# Side-chain replacements in an antibody against an ArsR-type domain

The target was a protein from Alphaproteobacteria containing an ArsR-type helix-turn-helix domain, a fold common among bacterial transcriptional regulators. The binding site spanned helices and loops, with a hydrophobic patch beside a group of charged residues. The binder was an antibody Fv, comprising the variable domains of a heavy chain (HC) and a light chain (LC).

Target sequence: MDNITAIAALAALAQSTRLETFRLLVRHEPDGVPAGELARLLDVPQNTMSAHLATLSRAGLVTSERQSRSIIYRADLTACET

Starting antibody: VH: EVQLVQSGAEVKKPGASVKVSCKASGYTGIFYFIYWVRQAPGQGLEWIGEIFPFIGTTNFNEKFKSRATLTVDTSTSTAYLELSSLRSEDTAVYYCARLGTPHYWGQGTLVTVSS VL: DIQMTQSPSSLSASVGDRVTITCKASQNINNIVAWFQQKPGKAPKGLIYSTDTLQSGVPSRFSGSGSGTDFTLTISSLQPEDFATYYCQQWMTTPLTFGQGTKVEIK

Structure prediction before any mutation:
Amino acid sequence: MDNITAIAALAALAQSTRLETFRLLVRHEPDGVPAGELARLLDVPQNTMSAHLATLSRAGLVTSERQSRSIIYRADLTACET
Amino acid sequence: EVQLVQSGAEVKKPGASVKVSCKASGYTGIFYFIYWVRQAPGQGLEWIGEIFPFIGTTNFNEKFKSRATLTVDTSTSTAYLELSSLRSEDTAVYYCARLGTPHYWGQGTLVTVSS
Amino acid sequence: DIQMTQSPSSLSASVGDRVTITCKASQNINNIVAWFQQKPGKAPKGLIYSTDTLQSGVPSRFSGSGSGTDFTLTISSLQPEDFATYYCQQWMTTPLTFGQGTKVEIK
């Protein structure tokens, strides 16, 4: 991981909700978690959760996939494997 | 394939400290949680705590929080558990594990505490 | 802390039997439960995570089910190598607690 990518990841995880979101997603591998379920589990408003997920996604720490009517989020551990 | 290789067995006296190492071989990124578990003879598994290597943040079972220290040396891909103020009831096999898919376990390190 | 209560604590069974082990969480853990097998003198081995997903290399006779607070590990046709102690573990919140274990013994 280069310095710019590492700094972005650190910045994304430097907020308690985002850190807990990432921990929960790692623990829920490989199934992922729907965005609404993440909001419920962490007791935050859905708009707030969506903003946090966008920040994590921009940092390359999570991915999303539409499955039917849900958007499923997963930790992106592929950087750890390369 | 990731393998977790732990340091060898230790014999300690009450009041001493022990430091167990857990070296990851193969590719292991800094985004995997490393946690520690112990198993006293004839007993079940007891979770001690975890460390997230990327940031170095830790969480502990409250039972161990005052006596346990978790560290990681990312340059050697080695996690450490240090347990201080040992008592005979700390006699156990200590395991490291990597939380993820797949989930990997170290081979265990027997720590015996006796006078 | 989330308590994980396994049932039974031990059981005796014969080769070919269907074995069911249950695990109850003290609060909702969605599907974030793992199952482990441990033989004497060995490290635990992962069997199942996320309730019903088999870890690579685990025989298909192992299966998991459940949701919320009630989870089950099933061995459809017990084999000689399956005599071991089995643990559930919740991965929802720290401390990542284990059930007390279920020893499966030969009858």
């Amino acid at each position: 991981m280069d310095n710019i990518t590492a700094i972005a990841a650190l910045a994304a995880l430097a907020q308690s909700t985002r850190l807990e979101t990432f921990r929960l997603l790692v623990r829920h591998e490989p199934d992922g978690v729907p965005a609404g379920e993440l909001a419920r589990l962490l007791d935050v408003p859905q708009n707030t959760m969506s903003a946090h997920l966008a920040t994590l996604s921009r940092a390359g720490l999570v991915t999303s996939e539409r499955q039917s009517r849900s958007i499923i989020y997963r930790a992106d551990l592929t950087a750890c494997e390369t | 394939e990731v393998q977790l290789v732990q340091s060898g067995a230790e014999v300690k006296k009450p009041g001493a400290s022990v430091k167990v190492s857990c070296k990851a071989s193969g590719y292991t990124g800094i985004f995997y949680f490393i946690y520690w578990v112990r198993q006293a003879p004839g007993q079940g598994l007891e979770w001690i705590g975890e460390i997230f290597p990327f940031i170095g943040t830790t969480n502990f079972n409250e039972k161990f929080k005052s006596r346990a220290t978790l560290t990681v040396d990312t340059s050697t891909s080695t996690a450490y558990l240090e347990l201080s103020s040992l008592r005979s009831e700390d006699t156990a096999v200590y395991y490291c594990a990597r939380l993820g898919t797949p989930h990997y376990w170290g081979q265990g390190t027997l720590v015996t505490v006796s006078s | 802390d989330i308590q994980m209560t396994q049932s039974p604590s031990s059981l005796s069974a014969s080769v070919g039997d269907r074995v069911t082990i249950t695990c109850k969480a003290s609060q909702n853990i969605n599907n974030i439960v793992a199952w482990f097998q441990q033989k004497p003198g060995k490290a635990p081995k992962g069997l199942i995570y996320s309730t019903d997903t088999l870890q690579s290399g685990v025989p298909s006779r192992f299966s998991g089910s459940g949701s919320g607070t009630d989870f089950t590990l099933t061995i459809s046709s017990l084999q000689p190598e399956d005599f071991a102690t089995y643990y559930c573990q919740q991965w929802m919140t720290t401390p990542l607690t284990f059930g007390q274990g279920t020893k499966v013994e030969i009858k």

Residues are numbered sequentially along each chain, without an antibody numbering scheme. Antibody residues carry the label HC or LC, and unlabeled residues belong to the target. All structures were computed, and each verdict on binding was a prediction drawn from the modeled interface, not a measurement.

Initially, HC Phe31, HC Phe52 and HC Phe54 covered the hydrophobic patch, HC Glu50 paired with Arg27, and the LC lay near His28 and Glu37. Each round was compared with the parent sequence, the best design up to that point.

## CDR-H3 and its neighboring loops

In round 1, with HC T101R, the predicted hold of the antibody on the target was essentially unchanged. The threonine in CDR-H3 had only grazed Glu29 and Pro30, whereas arginine packed against both and formed a salt bridge with Glu29. The cost of desolvating and ordering a long, charged side chain may have offset these gains. The parent sequence was retained.

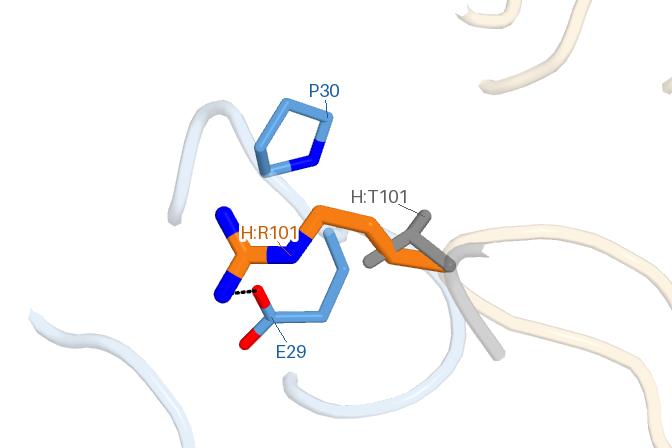
HC T101R is shown near Glu29 and Pro30, with the old side chain gray, the new one orange and target residues blue. Each close-up shows one of several predicted models, with close polar atoms joined by dashes; only those that persist from model to model count as bonds in the text.

Round 2 combined LC N30R and LC W91Y, and predicted affinity increased. In CDR-L1, the asparagine's hydrogen bond to Glu37 gave way to a salt bridge, and the arginine also packed against and hydrogen-bonded to His28. In CDR-L3, tyrosine made less contact with Arg27 than tryptophan had. Charge pairing was a plausible source of the gain, but neither replacement was tested alone. Both were carried forward.

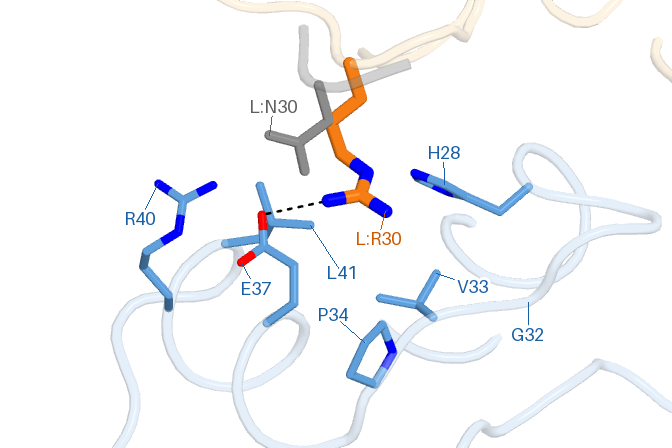
LC N30R is shown with His28, Glu37, Arg40 and Leu41.

Relative to this new parent sequence, the round 3 variant, HC G100Y with HC T101R, was predicted to bind worse. HC Gly100 had made no consistent target contact, and HC Thr101 had rested against Glu29. The variant could not be placed reliably on the target, so its contacts offered no explanation. It was discarded.

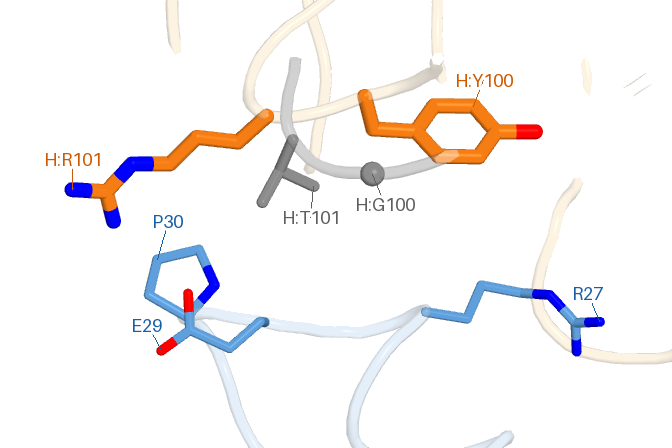
HC G100Y and HC T101R are shown near Arg27, Glu29 and Pro30.

In round 4, with HC F31H and HC G100Y, the modeled hold loosened. The phenylalanine in CDR-H1 had packed against Phe22, Leu61 and Cys80, nonpolar surroundings that a histidine would be expected to suit less well. Again no dependable complex emerged, and the effects of the two replacements could not be separated. Neither was kept.

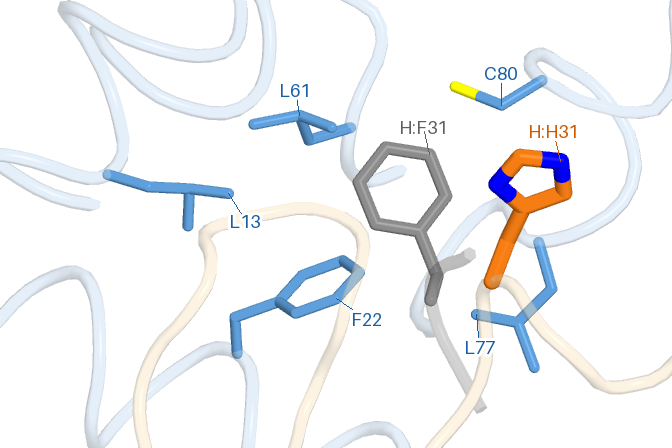
HC F31H, overlaid on the parent's pose, is shown with Phe22, Leu61, Leu77 and Cys80.

## CDR-L3 and the surroundings of Arg23 and Arg27

Following LC T93F in round 5, computed affinity rose. The threonine had brushed Arg27, and the phenylalanine made no persistent target contact at all. Its neighbor LC Met92, however, now packed against Leu41. The benefit may therefore have been indirect, through a change in how CDR-L3 sat. This variant became the parent sequence.

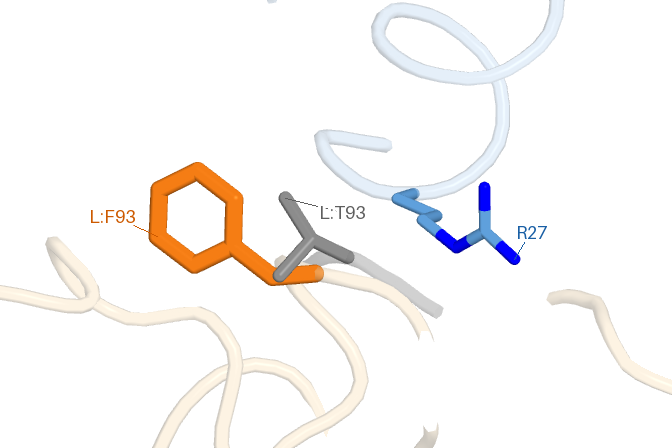
LC T93F is shown beside Arg27.

In round 6, HC T57D was predicted to bind about as well as the parent sequence. The aspartate preserved the threonine's packing on Leu19 and added a salt bridge from CDR-H2 to Arg23. It also came close to Glu20, and repulsion between the two carboxylates may have canceled the gain. The replacement was not adopted in this round.

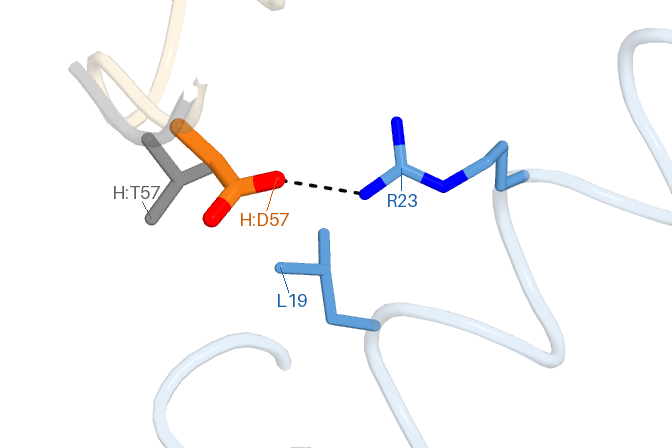
HC T57D is shown with Leu19 and Arg23.

With HC E50D in round 7, the predicted hold loosened greatly. The glutamate in CDR-H2 had formed salt bridges with both Arg23 and Arg27, whereas the variant had no reliable binding geometry. Aspartate has the same charge but is one methylene shorter, which suggested that reach mattered as well as charge. Glutamate was retained.

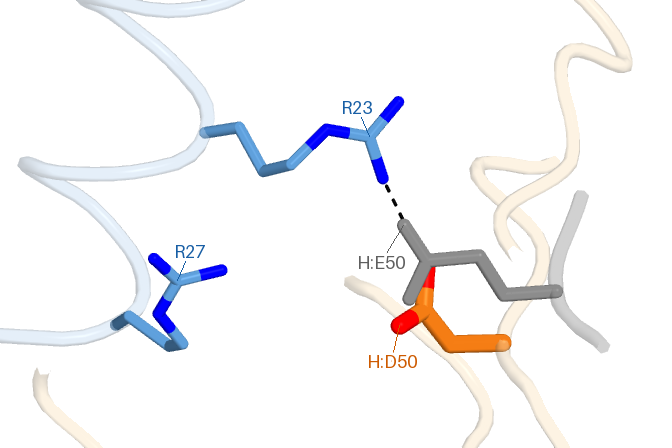
HC E50D is shown with Arg23 and Arg27.

Predicted affinity was maintained after LC L96Q in round 8. The leucine in CDR-L3 had made only marginal contact with Arg27, and glutamine made none consistently. With so little interaction at stake, the position apparently tolerated a polar side chain. The parent sequence stayed as it was.

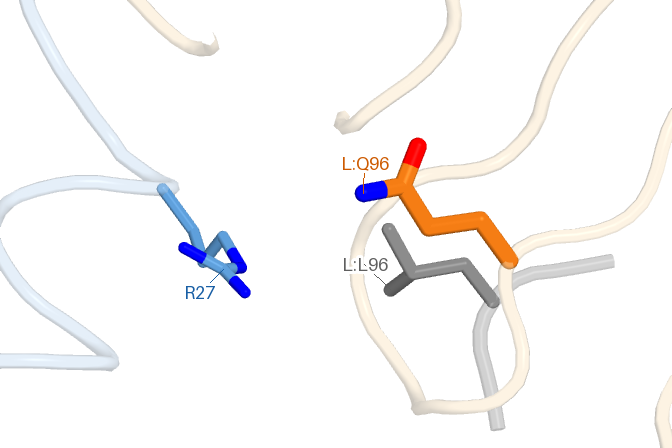
LC L96Q is shown near Arg27.

## The light chain around His28 and Leu41

Compared with the parent sequence, LC R30Y in round 9 was predicted to bind worse. Tyrosine hydrogen-bonded to Glu37 and Arg40 and packed on Leu41, but gave up the arginine's salt bridge to Glu37 and its contacts with His28. Neutral hydrogen bonds seemed a poor exchange for these, in keeping with the asparagine of the starting design. Arginine stayed.

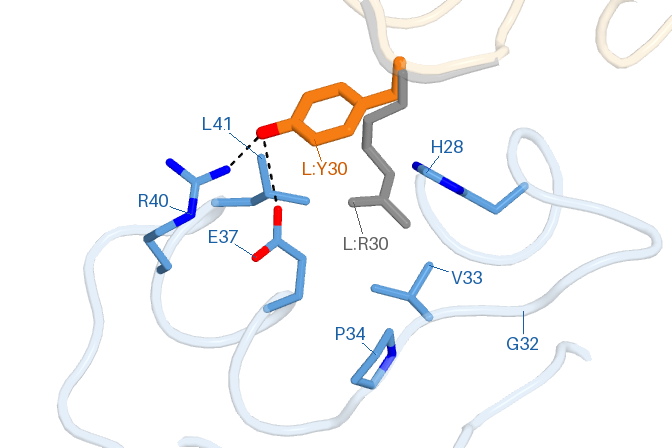
LC R30Y is shown with His28, Glu37, Arg40 and Leu41.

In round 10, with LC M92L, the computed hold tightened. Methionine had packed on His28 and Leu41, while leucine touched Leu24, Arg27 and His28 only lightly, so direct contacts did not account for the result. LC Arg30 now packed on Leu41, and the shorter, branched leucine may have left it room to do so. The replacement joined the parent sequence.

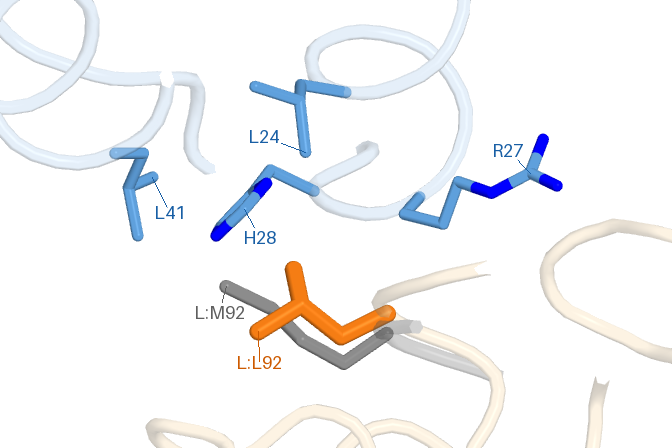
LC M92L is shown with Leu24, Arg27, His28 and Leu41.

## The hydrophobic patch and the flanking loops

Round 11 paired HC Y27R with HC I55F, and predicted affinity fell sharply. In CDR-H1, the tyrosine's packing on Glu81 was exchanged for a glancing arginine contact with Thr82. In CDR-H2, phenylalanine reached Leu10 and Ala14 as well as the isoleucine's partner, Leu13. However, HC Phe54 lost Ala9 and Leu13, and HC Tyr32 lost Leu77. The larger ring may have crowded its neighbor, although either replacement could have contributed. Both were rejected.

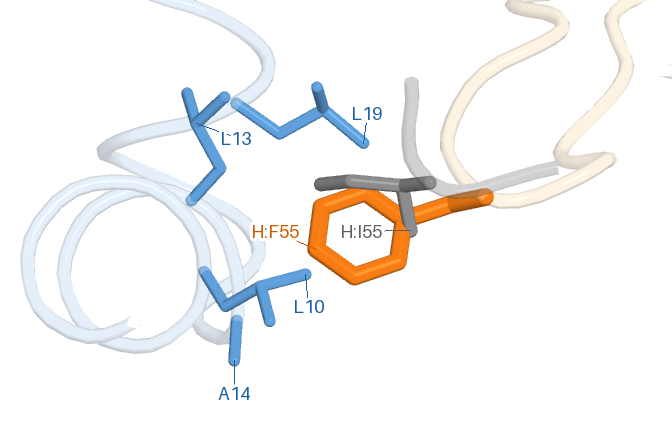
HC I55F is shown with Leu10, Leu13, Ala14 and Leu19.

Against the parent sequence, HC F31H alone in round 12 was predicted to bind less well. Phenylalanine had packed on Met1, Phe22, Leu61 and Cys80. Histidine kept only Cys80 of these, shifting toward Leu77 and Glu81, as if the polar ring fitted the hydrophobic patch poorly. LC Asn31 gained a hydrogen bond to Asp31, but LC Ile32 lost contact with Arg27. Phenylalanine was retained.

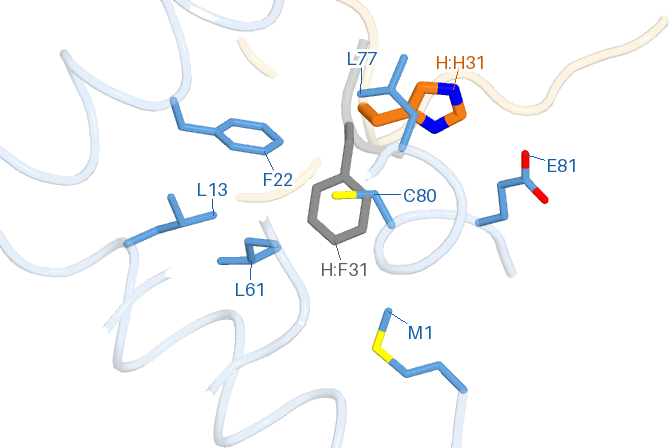
HC F31H is shown with Met1, Phe22, Leu61, Leu77, Cys80 and Glu81.

With HC T101R and LC I32A together in round 13, the modeled hold became much looser. Arginine packed on Pro30 but lost the threonine's packing and backbone hydrogen bond with Glu29. Alanine lacked the isoleucine's contacts with Arg27 and His28, and the LC Tyr91 backbone lost a hydrogen bond to Arg27. Since HC T101R alone had been neutral, the truncation in CDR-L1 was the likelier cause, though that earlier test used a different parent. Neither replacement was kept.

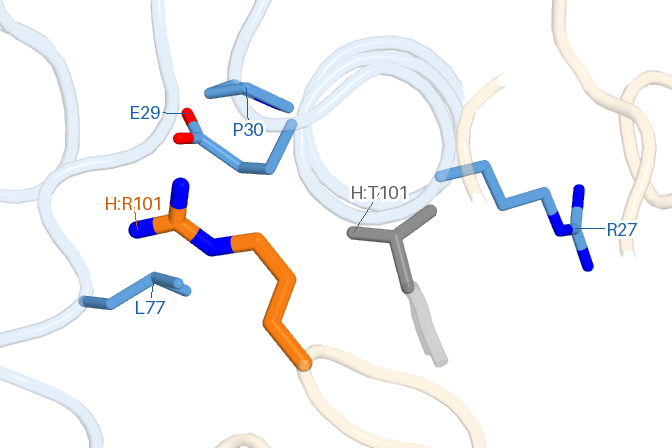
HC T101R is shown with Arg27, Glu29, Pro30 and Leu77.

Computed affinity held steady in round 14, following HC Y27F and HC T101I. Phenylalanine did not preserve the tyrosine's contact with Glu81, and isoleucine packed on Glu29 without the hydrogen bond to its backbone. HC Tyr32 also left Leu77. These interactions appeared dispensable, at least in this combination, and the parent sequence was unchanged.

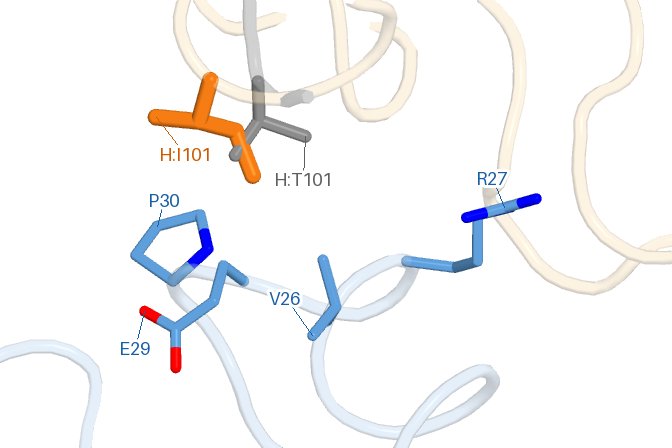
HC T101I is shown with Val26, Arg27, Glu29 and Pro30.

Relative to the parent sequence, HC F52Y in round 15 was predicted to bind far worse. The CDR-H2 ring still met Leu13 and Leu19 but lost Phe22, and a new hydrogen bond from the LC Leu92 backbone to Arg27 did not compensate. The added hydroxyl may have been both too bulky and too polar for this nonpolar surface. The variant was discarded.

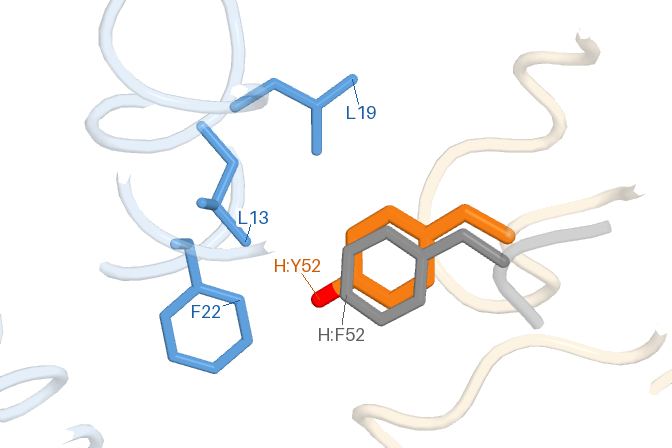
HC F52Y is shown with Leu13, Leu19 and Phe22.

## Positions bordering the main contacts

In round 16, with LC N31H, the predicted hold weakened markedly. The asparagine in CDR-L1 had only skimmed His28, and the histidine variant yielded no trustworthy complex, so the contacts left the loss unexplained. An effect on the loop carrying LC Arg30 and LC Ile32 was one possibility. Asparagine was retained.

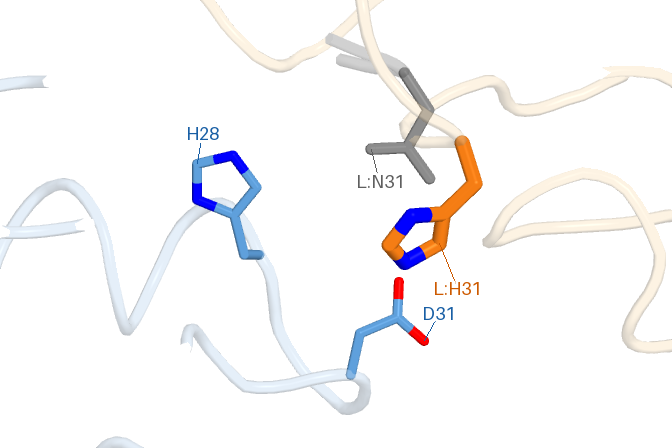
LC N31H is shown near His28 and Asp31.

Round 17 repeated HC T57D, and predicted affinity increased. As in round 6, aspartate kept the Leu19 contact and added a salt bridge to Arg23, but this time no close approach to Glu20 was seen. HC Ile30 gained packing on Met1 and LC Phe93 on Leu41, while HC Tyr32 lost Leu77. The parent now carried LC M92L, and a small shift in pose may have let the salt bridge form without the repulsion. The replacement was carried forward.

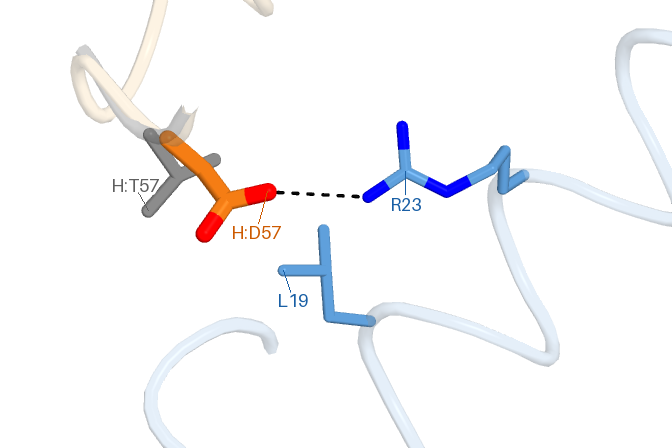
HC T57D is shown with Leu19 and Arg23.

In round 18, HC G100Y alone was predicted to bind worse than the parent sequence. Tyrosine packed on Val26 and Leu77, where glycine had made no lasting contact, and LC Asn31 gained a hydrogen bond to Asp31. However, HC Phe31 lost Leu77 and LC Phe93 lost Leu41. The ring may have displaced better contacts, or CDR-H3 may have needed glycine's flexibility. Either reading fitted rounds 3 and 4, and glycine was kept.

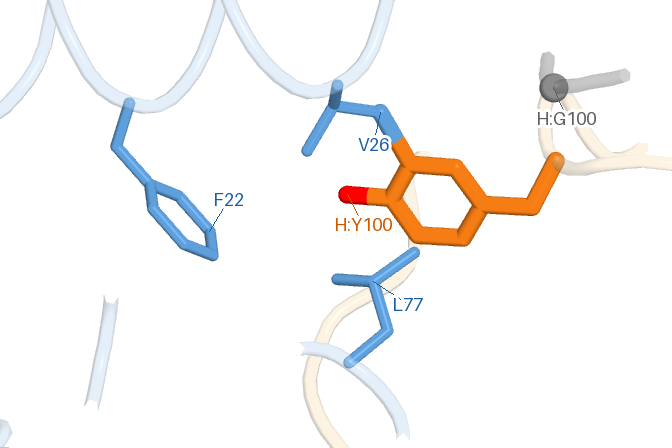
HC G100Y is shown with Phe22, Val26 and Leu77.

## The resulting interface

The best design came from round 17 and carried HC T57D, LC N30R, LC W91Y, LC M92L and LC T93F. It was predicted to bind far better than the starting antibody, although confidence in its modeled interface was only moderate.

Final antibody: VH: EVQLVQSGAEVKKPGASVKVSCKASGYTGIFYFIYWVRQAPGQGLEWIGEIFPFIGDTNFNEKFKSRATLTVDTSTSTAYLELSSLRSEDTAVYYCARLGTPHYWGQGTLVTVSS VL: DIQMTQSPSSLSASVGDRVTITCKASQNIRNIVAWFQQKPGKAPKGLIYSTDTLQSGVPSRFSGSGSGTDFTLTISSLQPEDFATYYCQQYLFTPLTFGQGTKVEIK

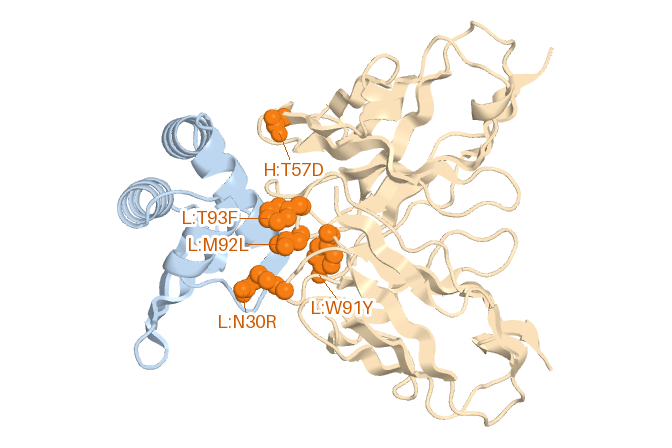
The final complex is shown with the target pale blue, the antibody pale orange and side chains that differ from the start as orange spheres.

On the hydrophobic patch, the predictions favored phenylalanine at HC 31, against Met1, Phe22, Leu61, Leu77 and Cys80, and at HC 52, against Leu13, Leu19 and Phe22. HC Phe54 and HC Ile55 completed this cover over Leu10 and Leu13.

At the charged residues, they favored complementary charges with sufficient reach: glutamate at HC 50 for Arg23 and Arg27, arginine at LC 30 for Glu37 and His28, and aspartate at HC 57 for Arg23, apparently provided it stayed clear of Glu20. Nonpolar LC Ile32, LC Leu92 and LC Phe93 suited the stretch formed by Leu24, Arg27, His28 and Leu41, with LC Tyr91 alongside Arg27. LC 96 and HC 101 tolerated some change without predicted gain.

The predictions argued against more polar rings at HC 31 or HC 52, a shorter acid at HC 50, and tyrosine at LC 30. They also disfavored tyrosine at HC 100 and histidine at LC 31, where the original small residues had made little or no contact. Enlarging HC 55 and truncating LC 32 were suspect as well, though each was tested only alongside another replacement.